# Reading a minibinder's interface with a PilT domain protein

The target is a PilT protein domain protein from the Patescibacteria group, and the sequence used may be a single domain of it.

Target sequence: MNRAIVDTNALVGFLVRGESALDYGLQKYDQLVVPTQVIFEAVYILGKEYGVDRGELVDLIVKVLRQDRIESERVIVLNTLLKYRDNRNLSLVDCYLWGLAQEMKCDILTADKKLAKHLLK

Starting binder, 70 residues: MSRRERRRRRRRLVREGKRNVRRLLRRARREVRRGRDDPRRKGDLEQQLEIYIHLFRILKKLLKKEEEEE

This is the structural model for those sequences.
Amino acid sequence: MNRAIVDTNALVGFLVRGESALDYGLQKYDQLVVPTQVIFEAVYILGKEYGVDRGELVDLIVKVLRQDRIESERVIVLNTLLKYRDNRNLSLVDCYLWGLAQEMKCDILTADKKLAKHLLK
Amino acid sequence: MSRRERRRRRRRLVREGKRNVRRLLRRARREVRRGRDDPRRKGDLEQQLEIYIHLFRILKKLLKKEEEEE
Repeated sequence: MNRAIVDTNALVGFLVRGESALDYGLQKYDQLVVPTQVIFEAVYILGKEYGVDRGELVDLIVKVLRQDRIESERVIVLNTLLKYRDNRNLSLVDCYLWGLAQEMKCDILTADKKLAKHLLK
Repeated sequence: MSRRERRRRRRRLVREGKRNVRRLLRRARREVRRGRDDPRRKGDLEQQLEIYIHLFRILKKLLKKEEEEE
């Protein structure tokens, strides 16, 4: 099984410019690994730099990640993205921490009252 | 870079992206016709089509938003 890691430029190039590096990779490799950091960086760029609506952005990225030969930390990434879509007052990092706290069944040490409020629920 | 220059560059990149995605759509549709007898290939190609259609819609909305900001 041959694998390749997708970097931020390859992912963002596809998502903004329709560049074929991702599609080519799906033909060449058995698996493409998309790291969590790369996914989150792409979300930030498309949201902040290009102004893509959070809901549409999450829905697109989820579709990309559900392709059979794309490997990712799906449980934590999908949970993070859904929280991010549904809670417009939270950052992507906050949603990630929230998801981790649920998985690990532990507290988050934070001064952010919005994030602390969600944990009590 | 000025605010106007950033808007122009962003608009240019999105316009280029829309053209590229249209080409990807055309290619994927041709490949669906060639592969329709193989169920696994058909399923993979249909996933690609859904992604390209969604992406095209997003890029189109971004261009419309940029025009309204002018």

The site on the target is mostly helical. It combines a hydrophobic patch (Phe14, Leu15, Val16, Tyr50, Val52, Leu60, Val64) with charged residues such as Arg17, Asp23, Glu49, Glu56, Lys63, Asp68 and Arg69. The binder meets it with two helices.

Every structure here is computed, and every effect on binding comes from scoring a predicted interface, not from measurement. Each mutant makes one mutation in the current lead, the best design so far, which at first is the starting binder.

## Around the target's Phe14 and Arg17

Q: The binder's Tyr52, on helix 2, rests against the target's Phe14 and hydrogen-bonds to Asp23. After Tyr52Met, is binding predicted to be more or less avid?

A: Far less avid, it seems, and the lead stands. The model finds no reliable placement for this mutant. Methionine has neither a ring nor a hydroxyl, so it probably cannot fill tyrosine's double role.

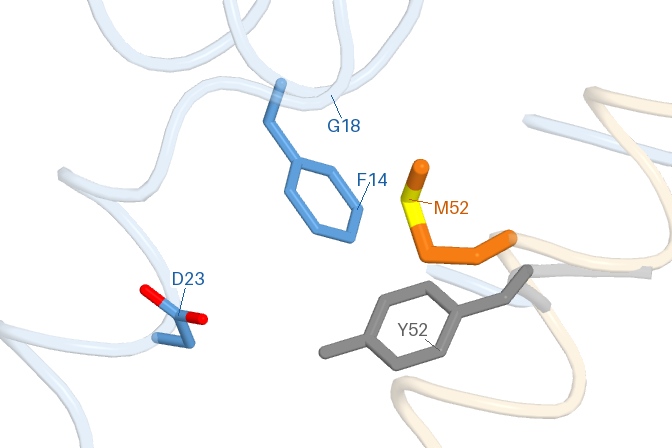
Tyr52Met, with the old side chain in gray, the new one in orange and the target's Phe14, Gly18 and Asp23 in blue. The close-ups each come from a single predicted structure, whose polar contacts are dashed; the text counts only contacts that most of the models share.

Q: The binder's Glu16, on helix 1, only grazes the target's Arg17. What is the expected affinity change for Glu16Ser?

A: A decrease, so the mutation is dropped. Serine makes no consistent contact with the target. The contacts explain little, though losing a negative charge near Arg17 or weakening the helix could contribute.

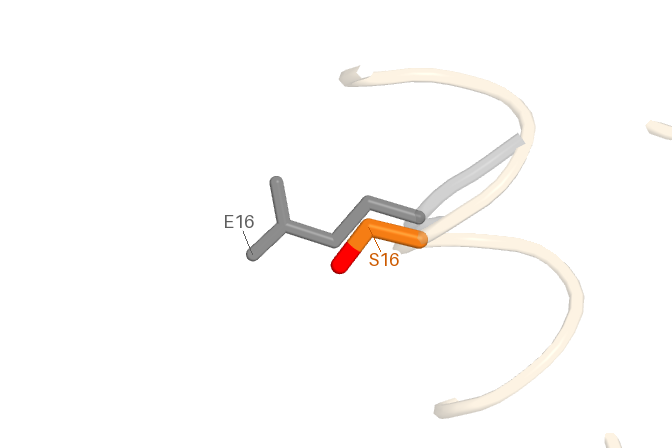
Glu16Ser, with no target residue near enough to be drawn.

Q: The binder's Leu55, on helix 2, nestles among the target's Phe14, Leu15 and Leu60. Compare Leu55Tyr with the current lead: which is predicted to bind more tightly?

A: The lead. Tyrosine touches Leu15, Val16 and Leu60 but leaves Phe14, and the binder shifts, rearranging helix 1's contacts with the target's Tyr50. The ring is probably too bulky for a space that suits leucine.

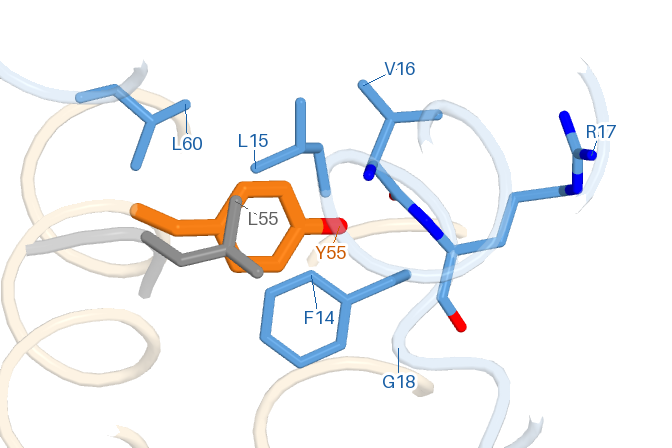
Leu55Tyr beside target residues including Phe14, Leu15, Val16 and Leu60.

## The charged rim

Q: The binder's Asp44, on helix 2, sits near the target's Asp68, negative against negative. After Asp44Glu, does the modelled binder hold on more or less avidly?

A: Much more avidly, and this mutant becomes the current lead. Glu44 forms a salt bridge with the target's Arg69. The charge is the same, so the likely advantage is reach: glutamate is longer by one methylene group.

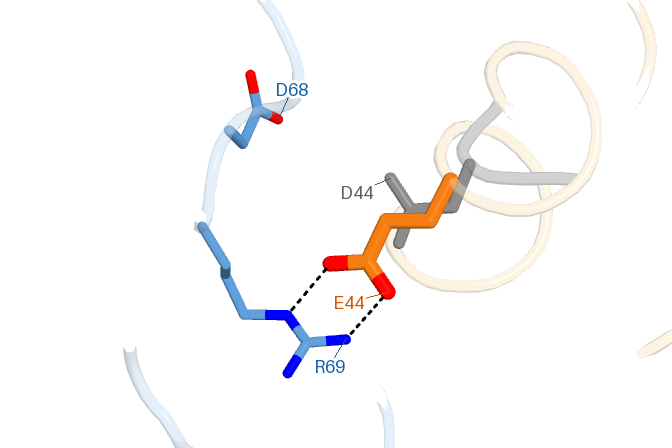
Asp44Glu with the target's Asp68 and Arg69.

Q: The binder's Leu13, on helix 1, leans on the target's Arg17. What affinity change is expected for Leu13Glu?

A: An increase, so the lead now carries both Glu13 and Glu44. Glutamate still lies against Arg17, and adds a salt bridge to it and a hydrogen bond to the target's Tyr50. It seems to satisfy polar groups that leucine cannot. Elsewhere, the binder's Gln47 picks up contacts with Arg66 and Gln67.

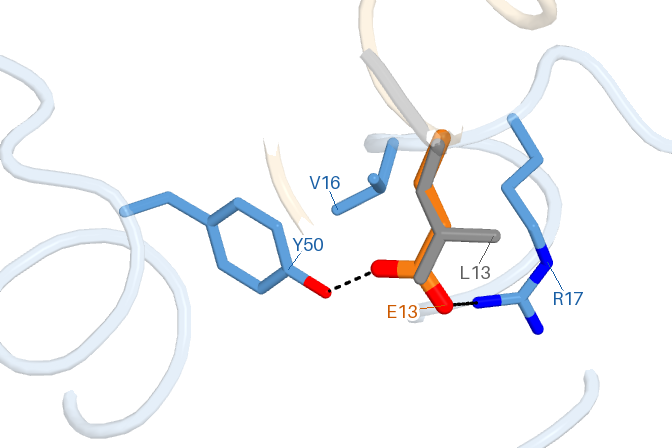
Leu13Glu with the target's Val16, Arg17 and Tyr50.

## Helix 2 and the hydrophobic patch

Q: The binder's Tyr52 still contacts the target's Phe14 and Asp23. Which should bind more tightly in the model, Tyr52Arg or the current lead?

A: The lead, by a wide margin. Arginine forms a salt bridge with Asp23 but gives up Phe14, and the binder's Leu55 loses Phe14 and Leu60. Together with the methionine result, this suggests that the aromatic ring matters and that charge pairing cannot replace it.

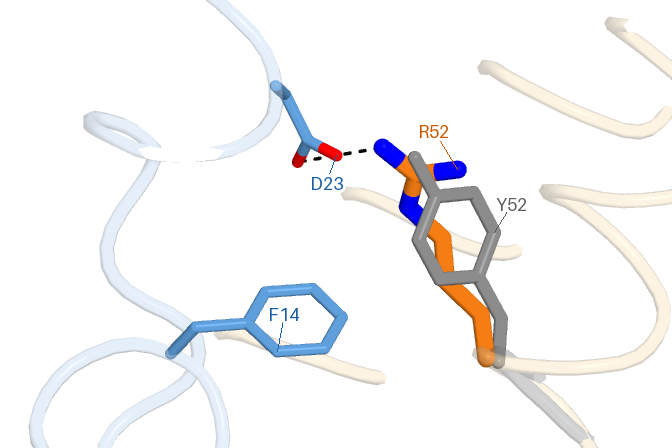
Tyr52Arg with the target's Phe14 and Asp23.

Q: The binder's Ile51 fits against the target's Phe14, Lys63, Val64 and Gln67. After Ile51Val, is predicted binding more or less avid?

A: Apparently neither, so Ile51 stays. Valine reaches the same residues, while nearby hydrogen bonds reshuffle. A slightly smaller branched side chain seems to be enough.

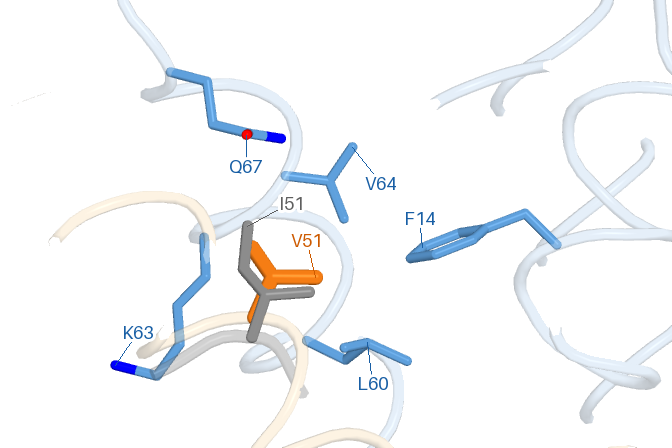
Ile51Val among the target's Phe14, Leu60, Lys63, Val64 and Gln67.

Q: In the current lead, the binder's Leu59 just brushes the target's Leu15 and Val16. What is the expected affinity change for Leu59Tyr?

A: None to speak of, and the lead is unchanged. Tyrosine packs against both residues and hydrogen-bonds to their backbone, but the binder's Val14 loses the target's Tyr50. The gain and the loss may cancel.

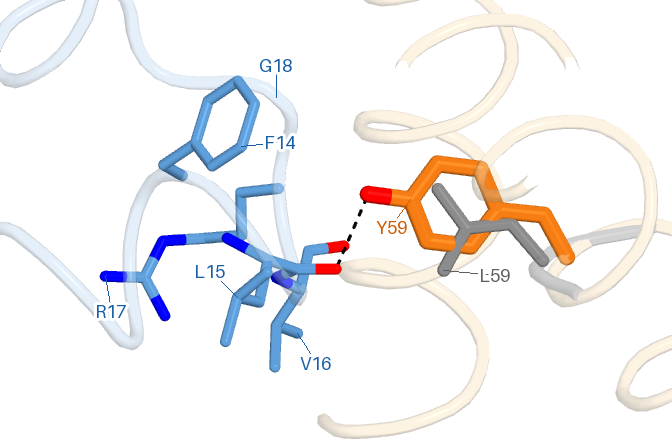
Leu59Tyr beside the target's stretch from Phe14 to Gly18.

Q: The binder's Leu62 covers the target's Tyr50 and Val52. Compare Leu62Ser with the current lead: which is the tighter predicted binder?

A: The lead, by far. Serine hardly reaches Tyr50 and loses Val52 altogether. A small polar side chain probably leaves this end of the hydrophobic patch uncovered.

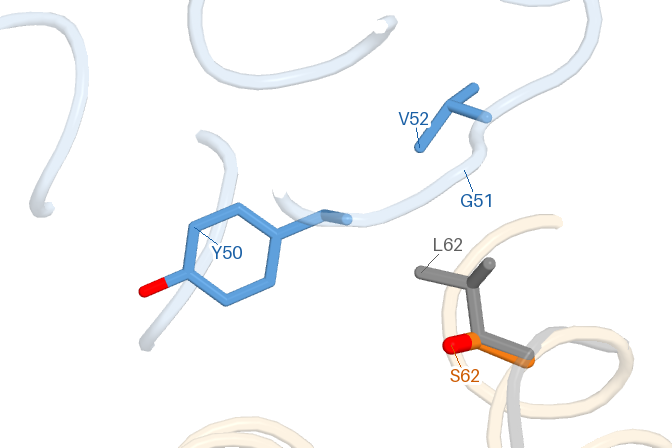
Leu62Ser with the target's Tyr50, Gly51 and Val52.

## Where helix 1 passes the target's Gly18

Q: The binder's Gly17 makes only glancing contact with the target's Val16, Arg17 and Gly18. After Gly17Gln, is binding expected to be more or less avid?

A: Far less avid, so glycine stays. Glutamine hydrogen-bonds to the backbone of the target's Phe14, Leu15 and Gly18. However, the binder's Glu13 loses its salt bridge to Arg17, and its Arg10 and Asn20 lose hydrogen bonds to the target's backbone. The added side chain probably keeps helix 1 from seating closely.

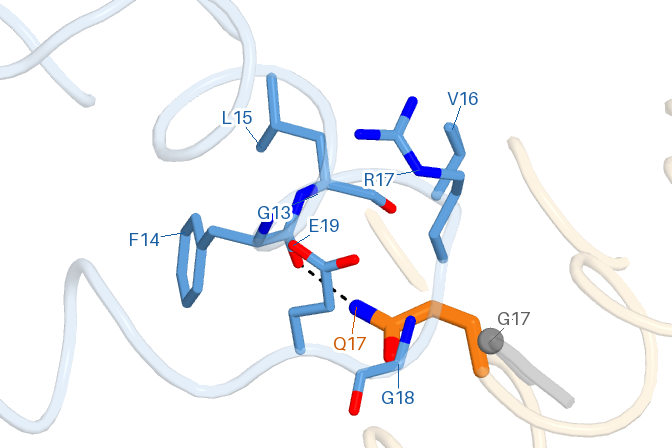
Gly17Gln against the target's stretch from Gly13 to Glu19.

## Along the flanks of helix 2

Q: Back to the binder's Leu62, which lies over the target's Tyr50 and Val52. What affinity change is expected for Leu62Ile?

A: Essentially none, and leucine is kept. Isoleucine holds on to Val52 but not Tyr50. Set beside serine, this suggests that hydrophobic bulk against Val52 matters more than exact shape.

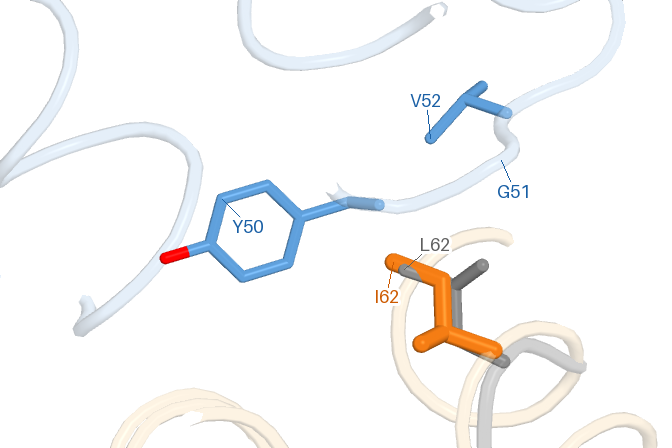
Leu62Ile with the target's Tyr50, Gly51 and Val52.

Q: The binder's Gln47 hydrogen-bonds to the backbone of the target's Arg66 and touches Gln67. Which is predicted to bind more tightly, Gln47His or the current lead?

A: Neither; they look equivalent, and the lead stands. Histidine keeps Gln67, packs against Lys63 and bonds to its backbone instead. The salt bridge from the binder's Glu44 to Arg69 disappears at no evident net cost, so that bridge may not be the whole explanation for Glu44's benefit.

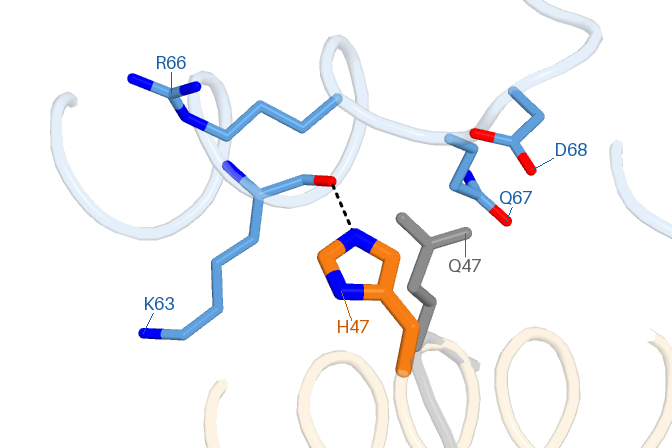
Gln47His with the target's Lys63, Arg66, Gln67 and Asp68.

Q: The binder's Lys65 skims the target's Gly51, a loop residue. After Lys65Arg, is modelled binding more or less avid?

A: Apparently neither, so lysine remains. Arginine sits against Gly51 and hydrogen-bonds to the backbone there and at Tyr50, while the binder's Lys61 loses its packing against Glu56. Bonds at the interface's edge compete with water and may add little.

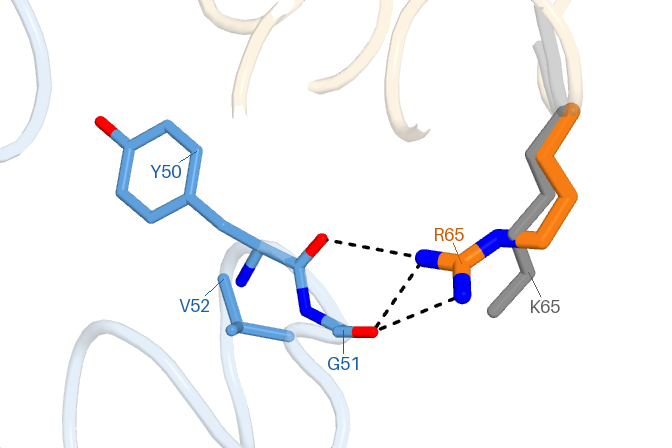
Lys65Arg with the target's Tyr50, Gly51 and Val52.

Q: The lead still has Gln47 contacting the target's Arg66 and Gln67. What is the expected affinity change for Gln47Ser?

A: None worth noting, and the lead is unchanged. Serine keeps no stable contact with the target. Since glutamine, histidine and serine fare alike, this position probably contributes little.

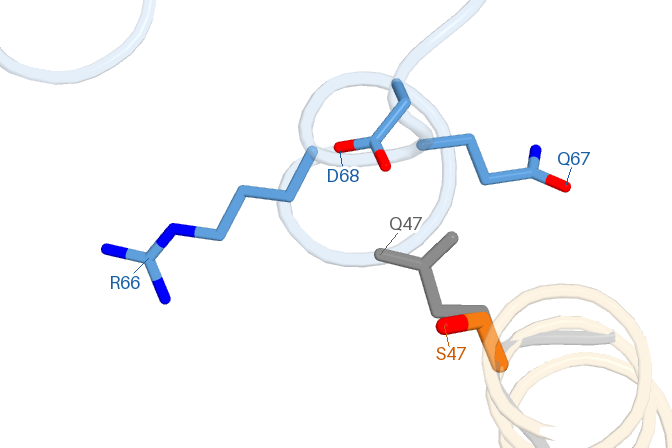
Gln47Ser with the target's Arg66, Gln67 and Asp68.

## The target-facing side of helix 1

Q: The binder's Gly17 lies lightly against the target's Val16, Arg17 and Gly18. Compare Gly17Met with the current lead: which does the model expect to bind more tightly?

A: The lead, by a large margin. Methionine packs against the target's Val16, Arg17 and Tyr50, but the binder's Arg10 loses contacts with Glu49, and its Glu13 no longer packs against Arg17. As with glutamine, the new contacts seem to come at the neighbors' expense.

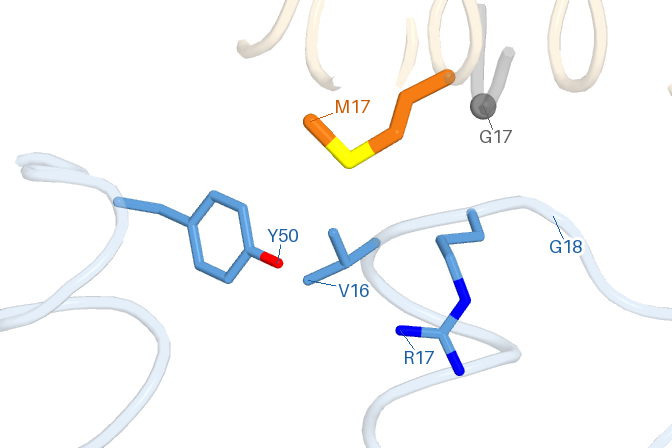
Gly17Met with the target's Val16, Arg17, Gly18 and Tyr50.

Q: Now take the same glycine, still just touching Val16, Arg17 and Gly18. After Gly17Trp, is predicted binding more or less avid?

A: Far less avid, and glycine stays. The model cannot place this mutant with confidence. Polar, hydrophobic and aromatic replacements all fare badly, which points to a lack of room.

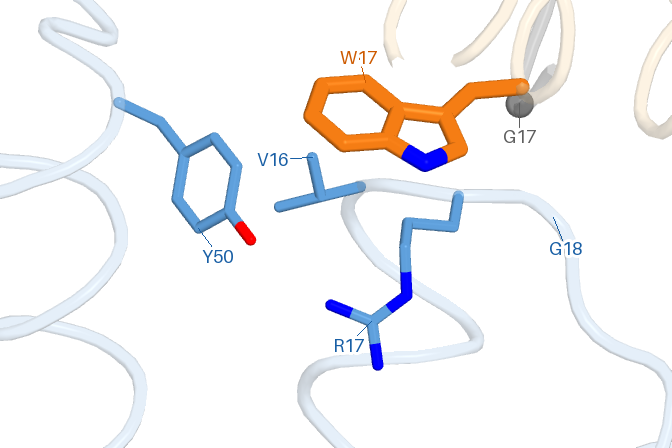
Gly17Trp with the target's Val16, Arg17, Gly18 and Tyr50.

Q: The binder's Arg10 packs against the target's Glu49 and Tyr50, and holds Glu49 by a salt bridge and a backbone hydrogen bond. What affinity change is expected for Arg10Glu?

A: None to speak of, so arginine is kept. Glutamate still touches Tyr50 but puts a like charge beside Glu49. The contacts do not readily explain this tolerance; perhaps water screens the charges.

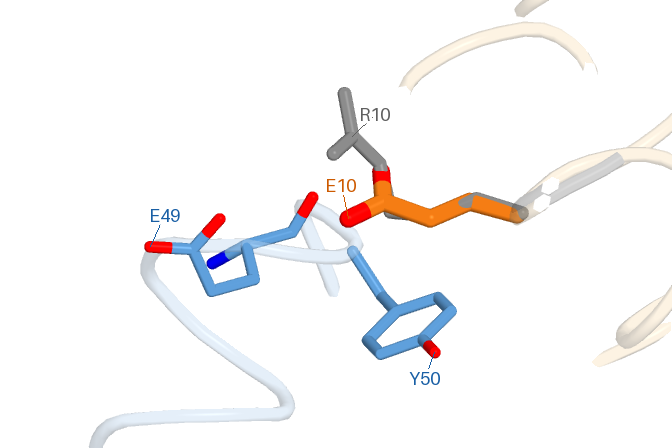
Arg10Glu with the target's Glu49 and Tyr50.

Q: The binder's Leu24 has only faint contact with the target's Phe14, Gly18 and Asp23. Which is predicted to bind more tightly, Leu24Val or the current lead?

A: The lead, by far. Valine grazes only Asp23, and other contacts slip, including the binder's Asn20 with Gly18. Such light contacts hardly account for so large a drop. Valine's poorer fit to a helix, or looser packing within the binder, may be involved.

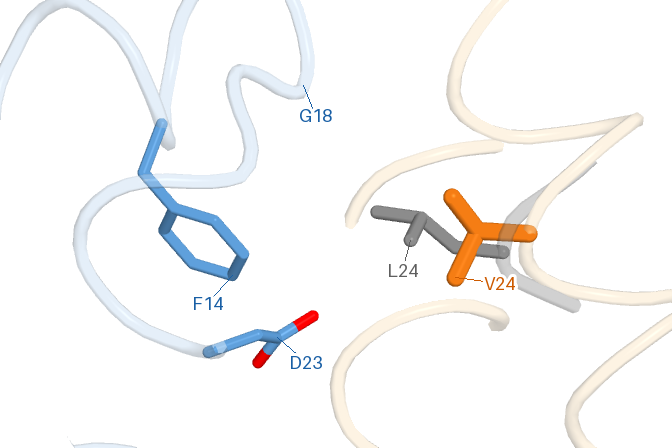
Leu24Val with the target's Phe14, Gly18 and Asp23.

## What this target wants

The best design overall carries Asp44Glu and Leu13Glu. It is predicted to bind far better than the starting binder, with a confidently modelled interface.

Final binder: MSRRERRRRRRREVREGKRNVRRLLRRARREVRRGRDDPRRKGELEQQLEIYIHLFRILKKLLKKEEEEE

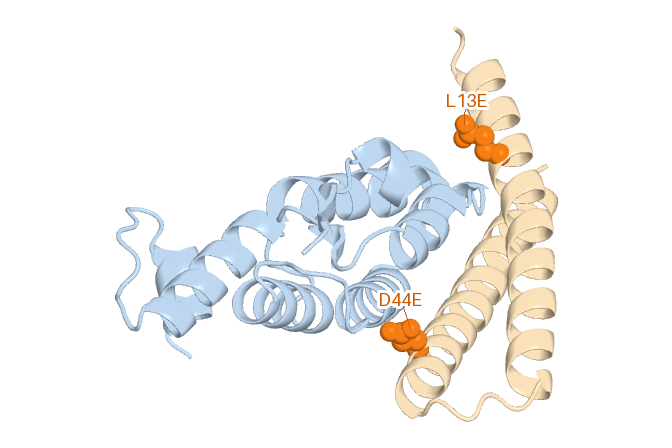
The whole final complex, with the target in pale blue, the binder in pale orange and the side chains that differ from the start as orange spheres.

The predictions favor a hydrophobic face on the binder's helix 2. That means tyrosine at 52 for the target's Phe14 and Asp23, leucine at 55, isoleucine or valine at 51, and leucine or isoleucine at 62 over the target's Val52. The binder's Ile58 also sits on this patch, though it is untested.

At the rim, they favor glutamate at binder positions 13 and 44, within reach of the target's Arg17 and Arg69. On helix 1, they also favor keeping Gly17, Leu24 and Glu16, although these hardly touch the target. Binder positions 10, 47, 59 and 65 tolerate the replacements tried.

The changes to avoid, by these predictions, are a bulky side chain at binder position 17, losing the ring at 52, adding one at 55, and shrinking 24 or 62. Above all, a new contact is worth judging by what it costs the rest of the interface.